The target was a type II toxin-antitoxin system PemK/MazF family toxin from the Rhizobium/Agrobacterium group.

Target sequence: MAITFSPKRGAILMCDFDMSFVEPEMRKKRQVAVISIASNNHRHGAMPGTCTIIPFSTVEPKTIDPDDIFFPLGSYWSLTVPCWARCKLITTVSHARLDLVLRNGKRHPSEFLRSEHMDEIAKGINYSLGF

Starting nanobody, numbered sequentially along the chain: QVQLVESGGGLVQTGGSLRLSCAASGRIDDSWWMGWFRQAPGKEREFVSSIRWKDDRTFYANSVKGRFTISRDNAKNTVYLQMNSLKAEDTAVYYCAAVDMSDGTDGIDDVYIYWGQGTQVTVSS

Here is the predicted structure of the unmutated complex.
């Protein structure tokens, strides 16, 4: 069930990428981090808005570059296994693709990335985009 | 399939030490991570420590850094948690966890986590 609130920067949410994709675009439901600022995350009344996210992946990159941010086992409750934030896969999605993280069929309040991880992601985005 | 069996829990006084063991029944190799989580009554299960089998890189929750040490014995497929300078706040059921990162799925929720049955650690003053 999609979120009905404006997501905040740093939130870890579930994103459904299976809704209308073209290969080799990202697939499946997976955790993402919201990286856009509040003014770009708002809803349009009762209608969904958009936000910009970075996905997490469990697949180790063949070459680990500065835009591959590693999260070891235990980094966050929402990230139950080792994974990478893949900054090169930065994308803007509808709130309609987003949900809270589920455990045992129950939705849990969003965790938020700590400032040190947000800083690493910012550097990774700059690297990916050539800034 | 892997089964995990914890041992070494018990009652200990504040300032004391315990060593937990977790033996895995099955092959643990370079694609695997093992670690320790704990759960106190009325609280969410929380991360304690982890080790990557490939290169022995270790990670610790801030609350245990400097007091706890994770290690492994590759020949026995066993991970250990040496707990020193124990505090009342360390009282919890400690769970061993293992993850095989070679399964080819890239979604976090698609990766299976193996859990042990837990071992009780009680720190009294």
């Amino acid at each position: 069930m999609a979120i009905t609130f404006s997501p905040k920067r740093g939130a870890i949410l579930m994103c459904d990428f299976d809704m209308s994709f073209v290969e080799p675009e990202m697939r499946k439901k997976r955790q993402v981090a919201v990286i856009s600022i509040a003014s770009n995350n708002h809803r349009h009344g009762a209608m969904p808005g958009t936000c910009t996210i970075i996905p997490f992946s469990t697949v180790e990159p063949k070459t680990i570059d500065p835009d591959d941010i590693f999260f070891p086992l235990g980094s966050y409750w929402s990230l139950t296994v080792p994974c990478w934030a893949r900054c090169k896969l930065i994308t803007t999605v509808s709130h309609a693709r987003l949900d809270l993280v589920l455990r045992n069929g129950k939705r849990h309040p969003s965790e938020f990335l700590r400032s040190e991880h947000m800083d690493e992601i910012a550097k990774g985005i700059n690297y990916s985009l050539g800034f | 399939q892997v089964q995990l069996v914890e041992s070494g829990g018990g009652l200990v006084q504040t300032g004391g030490s315990l060593r937990l063991s977790c033996a895995a029944s099955g092959r643990i190799d370079d694609s695997w991570w093992m670690g320790w989580f704990r759960q106190a009554p009325g609280k969410e299960r929380e991360f304690v420590s982890s080790i990557r089998w490939k290169d022995d890189r270790t990670f610790y929750a801030n609350s245990v850094k400097g007091r706890f040490t994770i290690s492994r014995d590759n020949a026995k497929n066993t991970v250990y948690l040496q707990m020193n300078s124990l505090k009342a706040e360390d009282t919890a059921v400690y769970y061993c966890a293992a993850v095989d990162m070679s399964d080819g799925t890239d979604g976090i929720d698609d990766v299976y986590i193996y859990w042990g049955q837990g071992t009780q650690v009680t720190v009294s003053s």

All structures and binding effects here are computed predictions, not experimental findings.

The first trial was Ser50Asp, in the binder's CDR2, where the serine lay against target Leu73 and hydrogen-bonded to its backbone. The predicted effect on binding was strongly negative. The variant could not be placed reliably on the target, perhaps because aspartate brought a charge beside a nonpolar residue and could not donate a hydrogen bond as serine can. The starting design remained the parent sequence, the best so far and the basis for the next substitution.

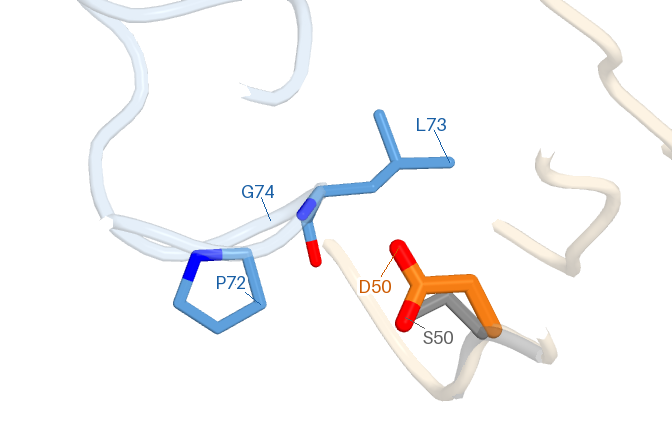
Ser50Asp laid onto the parent's pose near target Pro72, Leu73 and Gly74, with the old side chain gray, the new one orange and target residues blue. Throughout, dashed lines are the polar contacts of just the one model drawn; some don't hold up in repeat predictions, and the text doesn't count them.

Trial 2, Ile108Asp, replaced a CDR3 isoleucine nestled among target Gln31, Phe56, Thr58, Leu79, Val81 and Cys83. The variant was predicted to bind far worse and was dropped. No dependable complex emerged, probably because a carboxylate gives up water at great cost in such a largely nonpolar pocket.

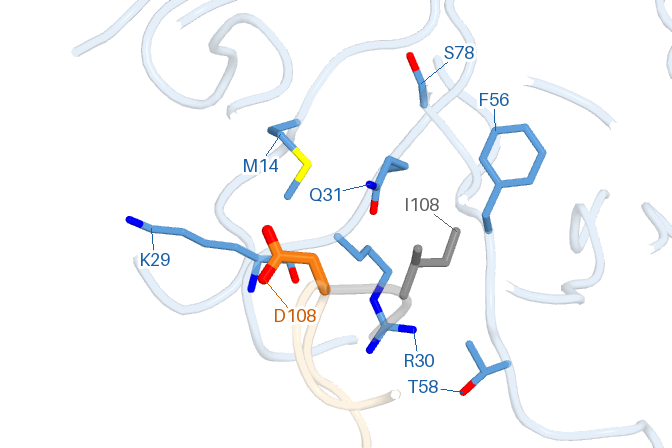
Ile108Asp laid onto the parent's pose, with target residues including Gln31, Phe56 and Thr58.

Trial 3, Ile108His, changed the same pocket-filling isoleucine. The binder was now expected to engage the target much less readily, so isoleucine stayed. Histidine found no steady partner, and binder Ser50 lost its hydrogen bond to target Leu73, among other shifts. Even without a fixed charge, a flat, polar ring seemed ill suited to the pocket.

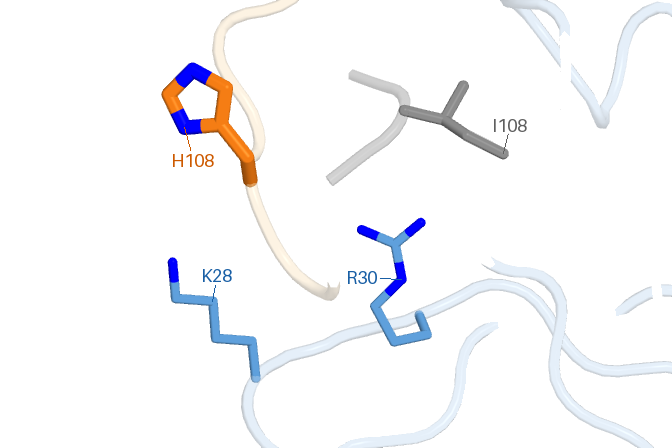
Ile108His with the old binder laid onto the new pose, near target Lys28 and Arg30.

Trial 4, Ile108Leu, exchanged that pocket residue for its isomer. Neither the parent sequence nor the variant was clearly the better predicted binder, and the parent was kept. Leucine retained all of isoleucine's partners and also reached target Ser57. The pocket apparently cared more about aliphatic character than about where the side chain branched.

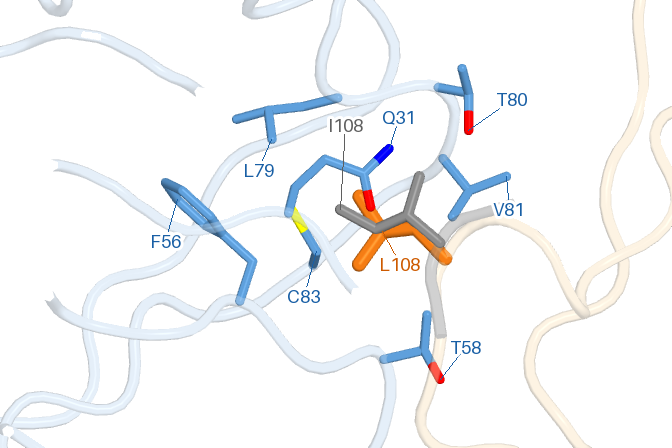
Ile108Leu among target Gln31, Phe56, Thr58, Leu79, Val81 and Cys83.

Trial 5, Gly107Ile, replaced a CDR3 glycine that only grazed target Thr58. The computed effect on binding was positive, and the variant became the parent sequence. Isoleucine rested against target Lys28 and Arg30, whose long hydrocarbon stems can offer a nonpolar surface. That packing, or a stiffer loop, may explain the gain. Elsewhere, binder Asp106 added a backbone hydrogen bond to target Arg30, and framework Phe37 reached target Gly74 and Thr80. The losses included binder Ile108's contact with target Phe56 and binder Asp110's salt bridge to target Lys28.

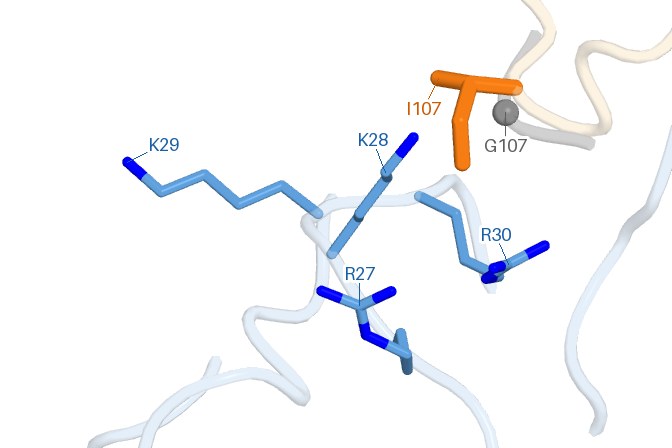
Gly107Ile beside target Arg27, Lys28, Lys29 and Arg30.

Trial 6 was Asp106Val. This CDR3 aspartate formed a salt bridge with target Arg30, touched Val59, and used its backbone to hydrogen-bond to Arg30 and Thr58. Modelled binding was far worse, and the substitution was discarded. The variant had no trustworthy placement, plausibly because valine could not pair with the arginine's charge.

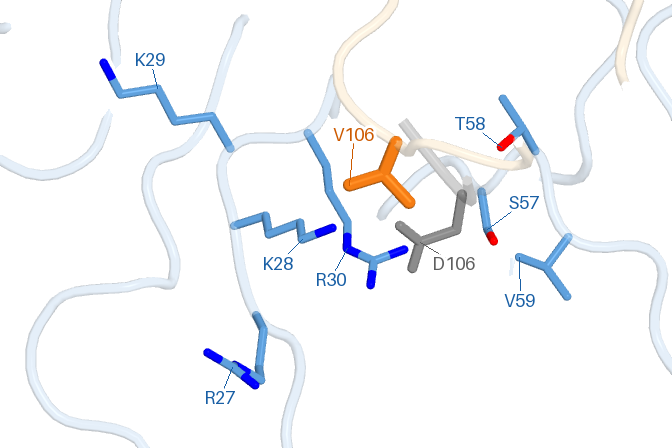
Asp106Val with target residues including Arg30, Thr58 and Val59.

Trial 7, Asp110Glu, lengthened a CDR3 residue that by then had no steady contact with the target. The binder was predicted to engage more readily, and Glu110 joined the parent sequence. Glutamate restored the salt bridge to target Lys28, probably through the reach of its extra methylene group. Binder Met101 also gained target Val81, while binder Phe37 lost its recent contacts and binder Ile113 left target Thr80.

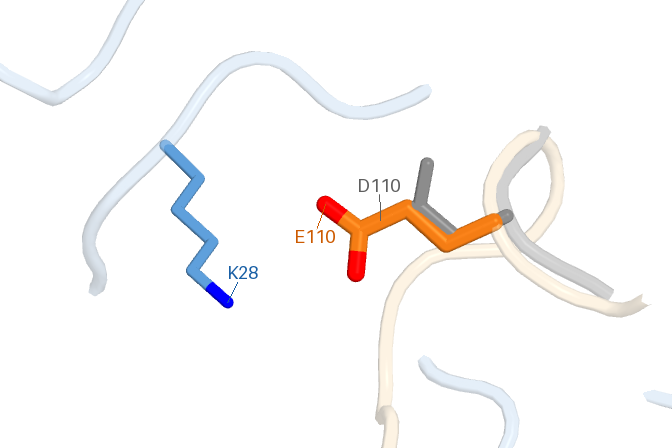
Asp110Glu beside target Lys28.

Trial 8, Phe59Arg, replaced a CDR2 ring that leaned on target Pro72. Of the two, the parent sequence was by far the better predicted binder. The arginine variant settled into no convincing arrangement with the target. A flexible, charged side chain was presumably a poor replacement for an aromatic face against proline.

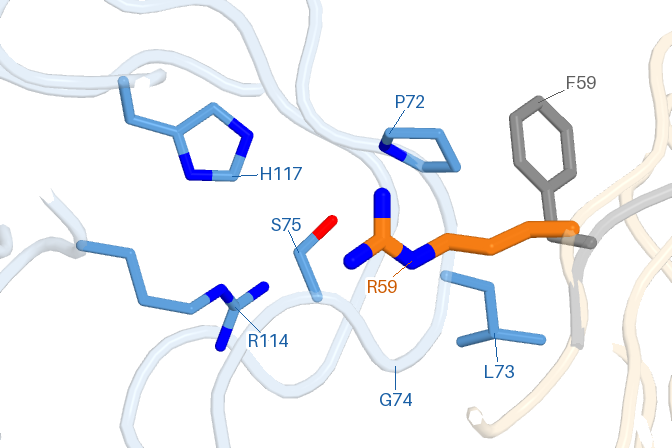
Phe59Arg with target residues including Pro72, Leu73, Arg114 and His117.

Trial 9, Phe59Ile, changed the same neighbor of target Pro72. The modelled effect on binding was negative, and phenylalanine stayed. Isoleucine still touched the proline, so contact alone was apparently insufficient. Aromatic rings stack favorably on proline, which a smaller aliphatic group probably could not imitate.

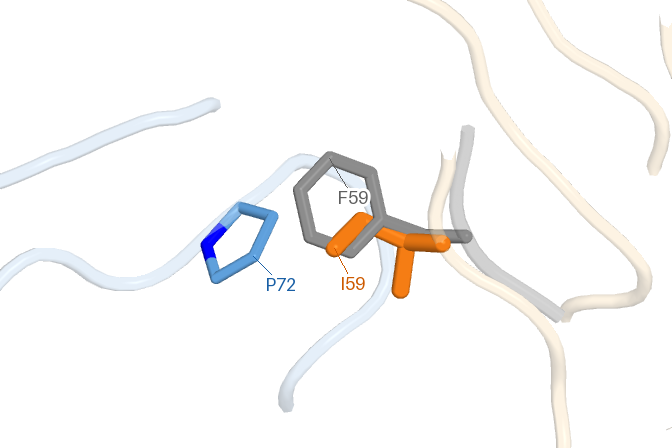
Phe59Ile beside target Pro72.

Trial 10, Trp33Leu, altered a CDR1 tryptophan that spanned target Phe70, Pro72, Leu73 and Pro82. The variant's interface was predicted to be far weaker, and it was set aside. Leucine reached only Leu73 and Pro82 on the target, and binder Ser50 lost its hydrogen bond. Binder Phe37 and Phe59 picked up contacts nearby, but these seemingly could not replace the broad indole ring.

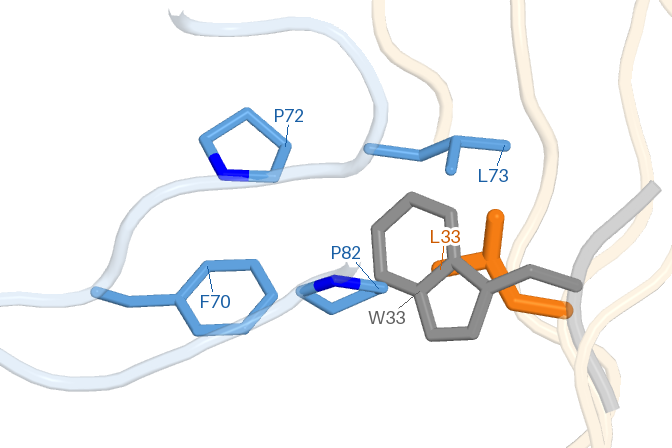
Trp33Leu with target Phe70, Pro72, Leu73 and Pro82.

Trial 11, Phe59Trp, enlarged the binder's ring at target Pro72. The binder was expected to engage about as before, so the parent sequence stood. Tryptophan kept the proline contact and extended to target Phe70. Taken with the arginine and isoleucine variants, this suggested that an aromatic face mattered here and extra area added little.

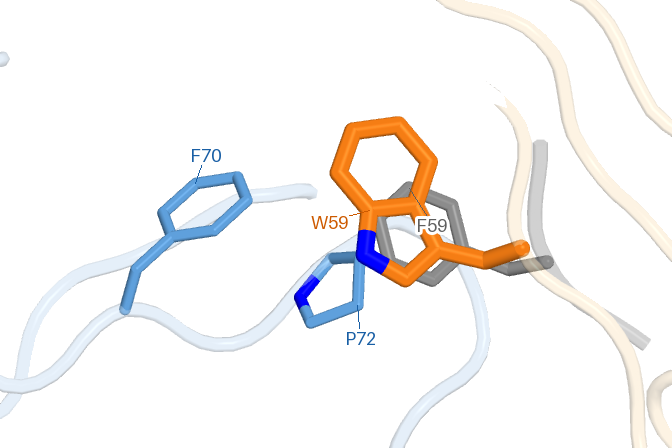
Phe59Trp beside target Phe70 and Pro72.

Trial 12, Asp106Tyr, returned to the binder aspartate that paired with target Arg30, hydrogen-bonded to Thr58 and touched Val59. Between parent sequence and variant, the prediction heavily favored the parent. Tyrosine lay against Arg30 and Val59 but made neither the salt bridge nor the backbone bonds to Thr58. Added bulk seemed no substitute for those polar interactions.

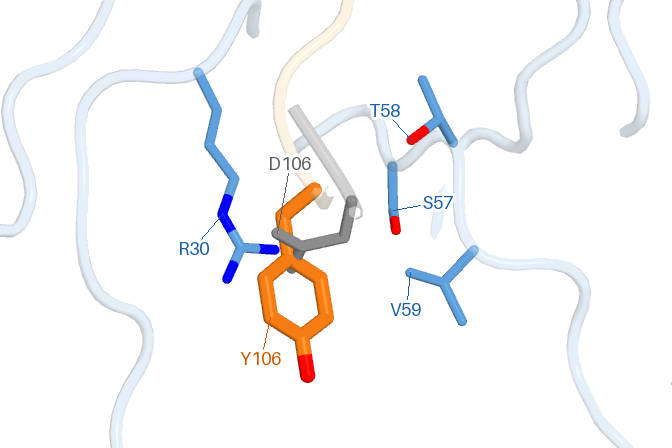
Asp106Tyr with target Arg30, Ser57, Thr58 and Val59.

Trial 13, Asp106Leu, replaced the same partner of target Arg30. The predicted effect on binding was severely negative, and aspartate was retained. Leucine held only a backbone hydrogen bond to target Thr58. Binder Thr105 lost its own bond to that threonine, and binder Ile108 slipped from target Thr58 and Leu79, suggesting that the aspartate helped position the surrounding loop.

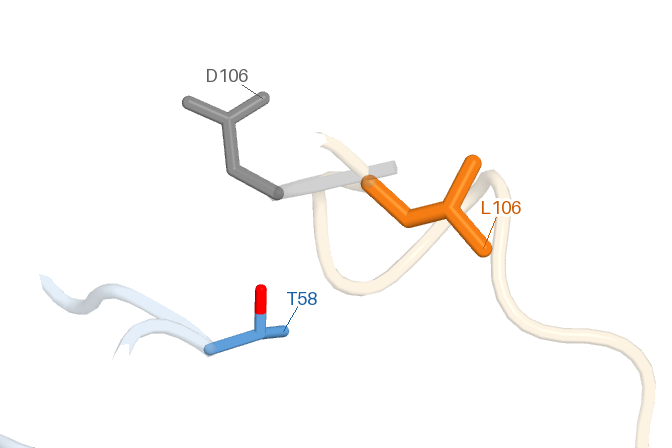
Asp106Leu with the old binder laid onto the new pose, beside target Thr58.

Trial 14, Ile107Glu, changed the CDR3 isoleucine resting on target Lys28 and Arg30. The variant was computed to bind worse and was not kept. Glutamate touched Lys28 without forming a salt bridge and lost Arg30, while the lysine switched its pairing from binder Glu110 to Asp106. In an already acidic loop, nonpolar packing was probably worth more than another negative charge, even beside basic residues.

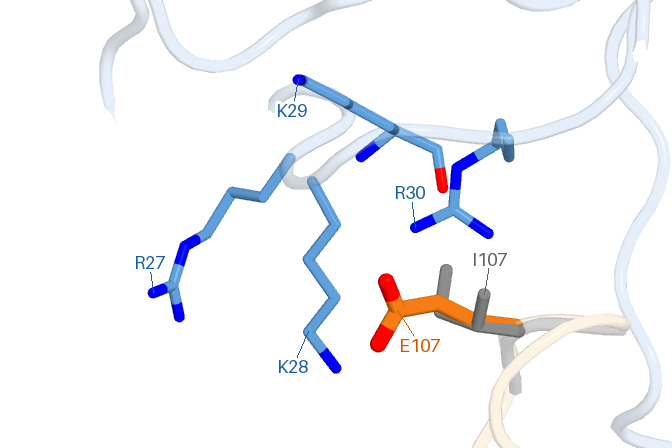
Ile107Glu beside target Arg27, Lys28, Lys29 and Arg30.

Trial 15, Ile108Gln, replaced the binder isoleucine then enclosed by target Gln31, Thr58, Leu79, Val81 and Cys83. The binder was predicted to engage far less readily, leaving the parent sequence unchanged. No reliable binding geometry was found. As with aspartate and histidine, the likely problem was a polar group in a mostly hydrophobic pocket.

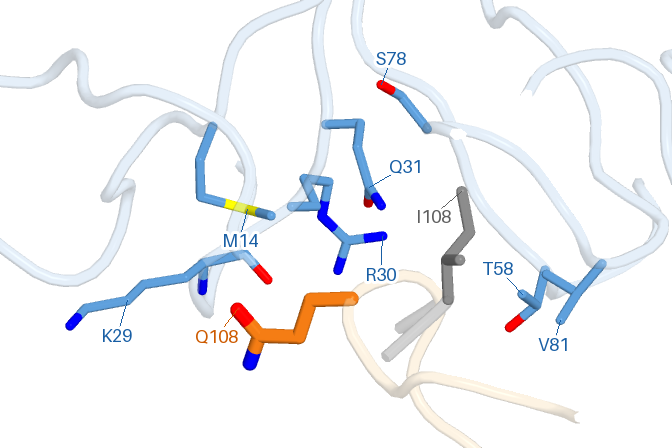
Ile108Gln with target residues including Gln31, Thr58 and Val81.

Trial 16, Asp103Gly, removed a CDR3 side chain that had no lasting contact with the target. Of the two, the variant was the better predicted binder, and it became the parent sequence. Glycine made no steady contact either, although framework Glu44 gained a hydrogen bond to target Asn104 and binder Val99 regained target Val81. Local contacts did not explain the result; greater backbone freedom or less repulsion within the acidic loop may have contributed.

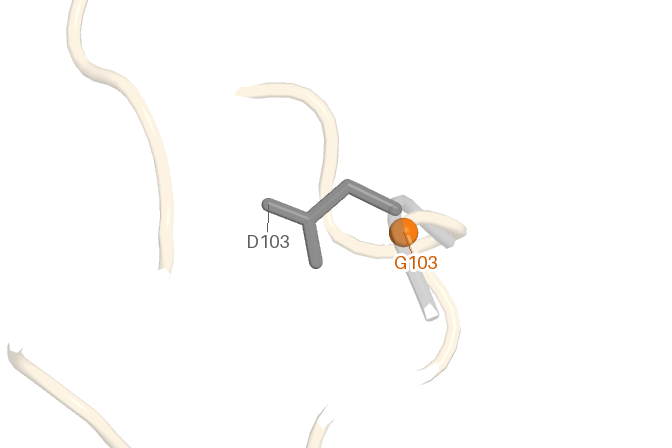
Asp103Gly, with no target residue close enough to be drawn.

Trial 17, Trp33Lys, replaced the CDR1 ring covering target Phe70, Pro72, Leu73 and Pro82. The computed effect on binding was strongly negative, and tryptophan stayed. The variant's position on the target was uncertain. Like leucine, lysine presumably lacked the breadth to cover this nonpolar patch, and it brought a charge as well.

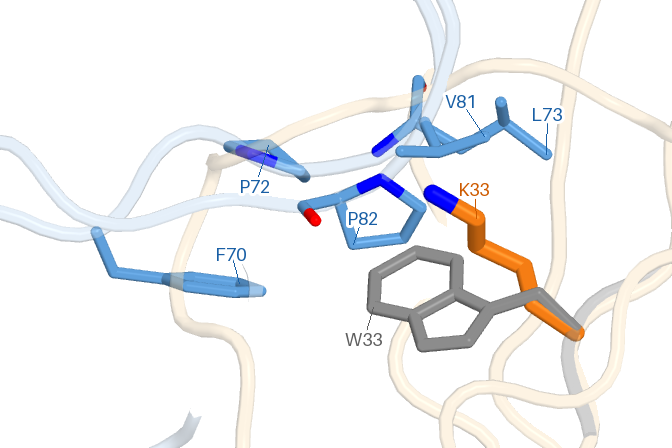
Trp33Lys laid onto the parent's pose, with target Phe70, Pro72, Leu73, Val81 and Pro82.

Trial 18, Asp106Gln, put a neutral amide in place of the binder aspartate that engaged target Arg30, Thr58 and Val59. The variant was predicted to bind far worse and was rejected. Glutamine touched Val59 and made a backbone hydrogen bond to Arg30, but the salt bridge and the backbone pairing with Thr58 were gone. Polarity alone seemed insufficient, since every replacement tried here lacked the negative charge and fared much worse.

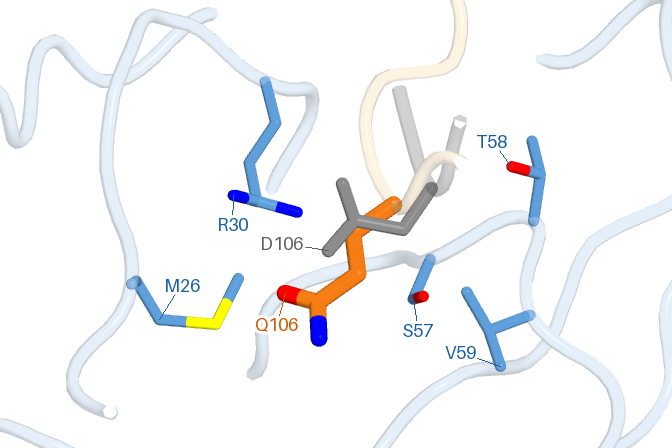
Asp106Gln with target Met26, Arg30, Ser57, Thr58 and Val59.

The best design overall came from trial 16 and carried Asp103Gly, Gly107Ile and Asp110Glu, all in CDR3. It was predicted to bind far better than the starting nanobody, with a confidently modelled interface.

Final sequence: QVQLVESGGGLVQTGGSLRLSCAASGRIDDSWWMGWFRQAPGKEREFVSSIRWKDDRTFYANSVKGRFTISRDNAKNTVYLQMNSLKAEDTAVYYCAAVDMSGGTDIIDEVYIYWGQGTQVTVSS

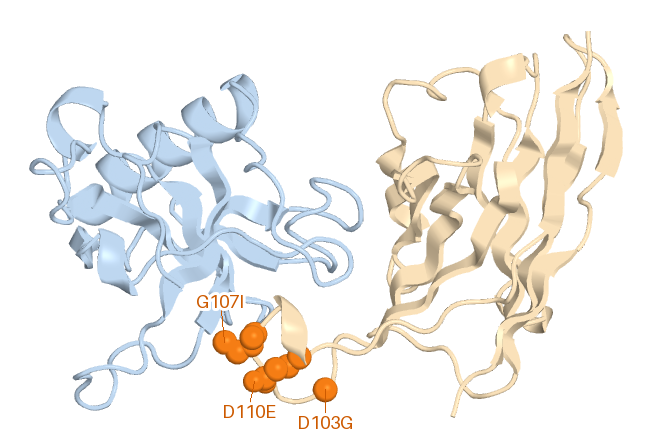
The whole final complex, with the target pale blue, the binder pale orange and the side chains that differ from the start as orange spheres.

For this target, the predictions favored a CDR3 anchored by both a charge pair and a hydrophobic plug. Binder position 106 called for aspartate, pairing with target Arg30 while its backbone bonded to Thr58. Binder position 108 called for isoleucine or leucine in the pocket formed by target Gln31, Thr58, Leu79, Val81 and Cys83. Around these anchors, the preferred binder residues were isoleucine at 107 against target Lys28 and Arg30, glutamate at 110 to reach that lysine, and glycine at 103, away from direct contact.

On the target patch around Pro72 and Leu73, the predictions favored aromatic cover from the binder: tryptophan at 33 and phenylalanine or tryptophan at 59, with serine at 50 hydrogen-bonding to the target backbone. The binder changes they argued against were removing the charge at 106, placing polar residues at 108, adding an acid at 50 or 107, and trading the rings at 33 or 59 for aliphatic or basic side chains.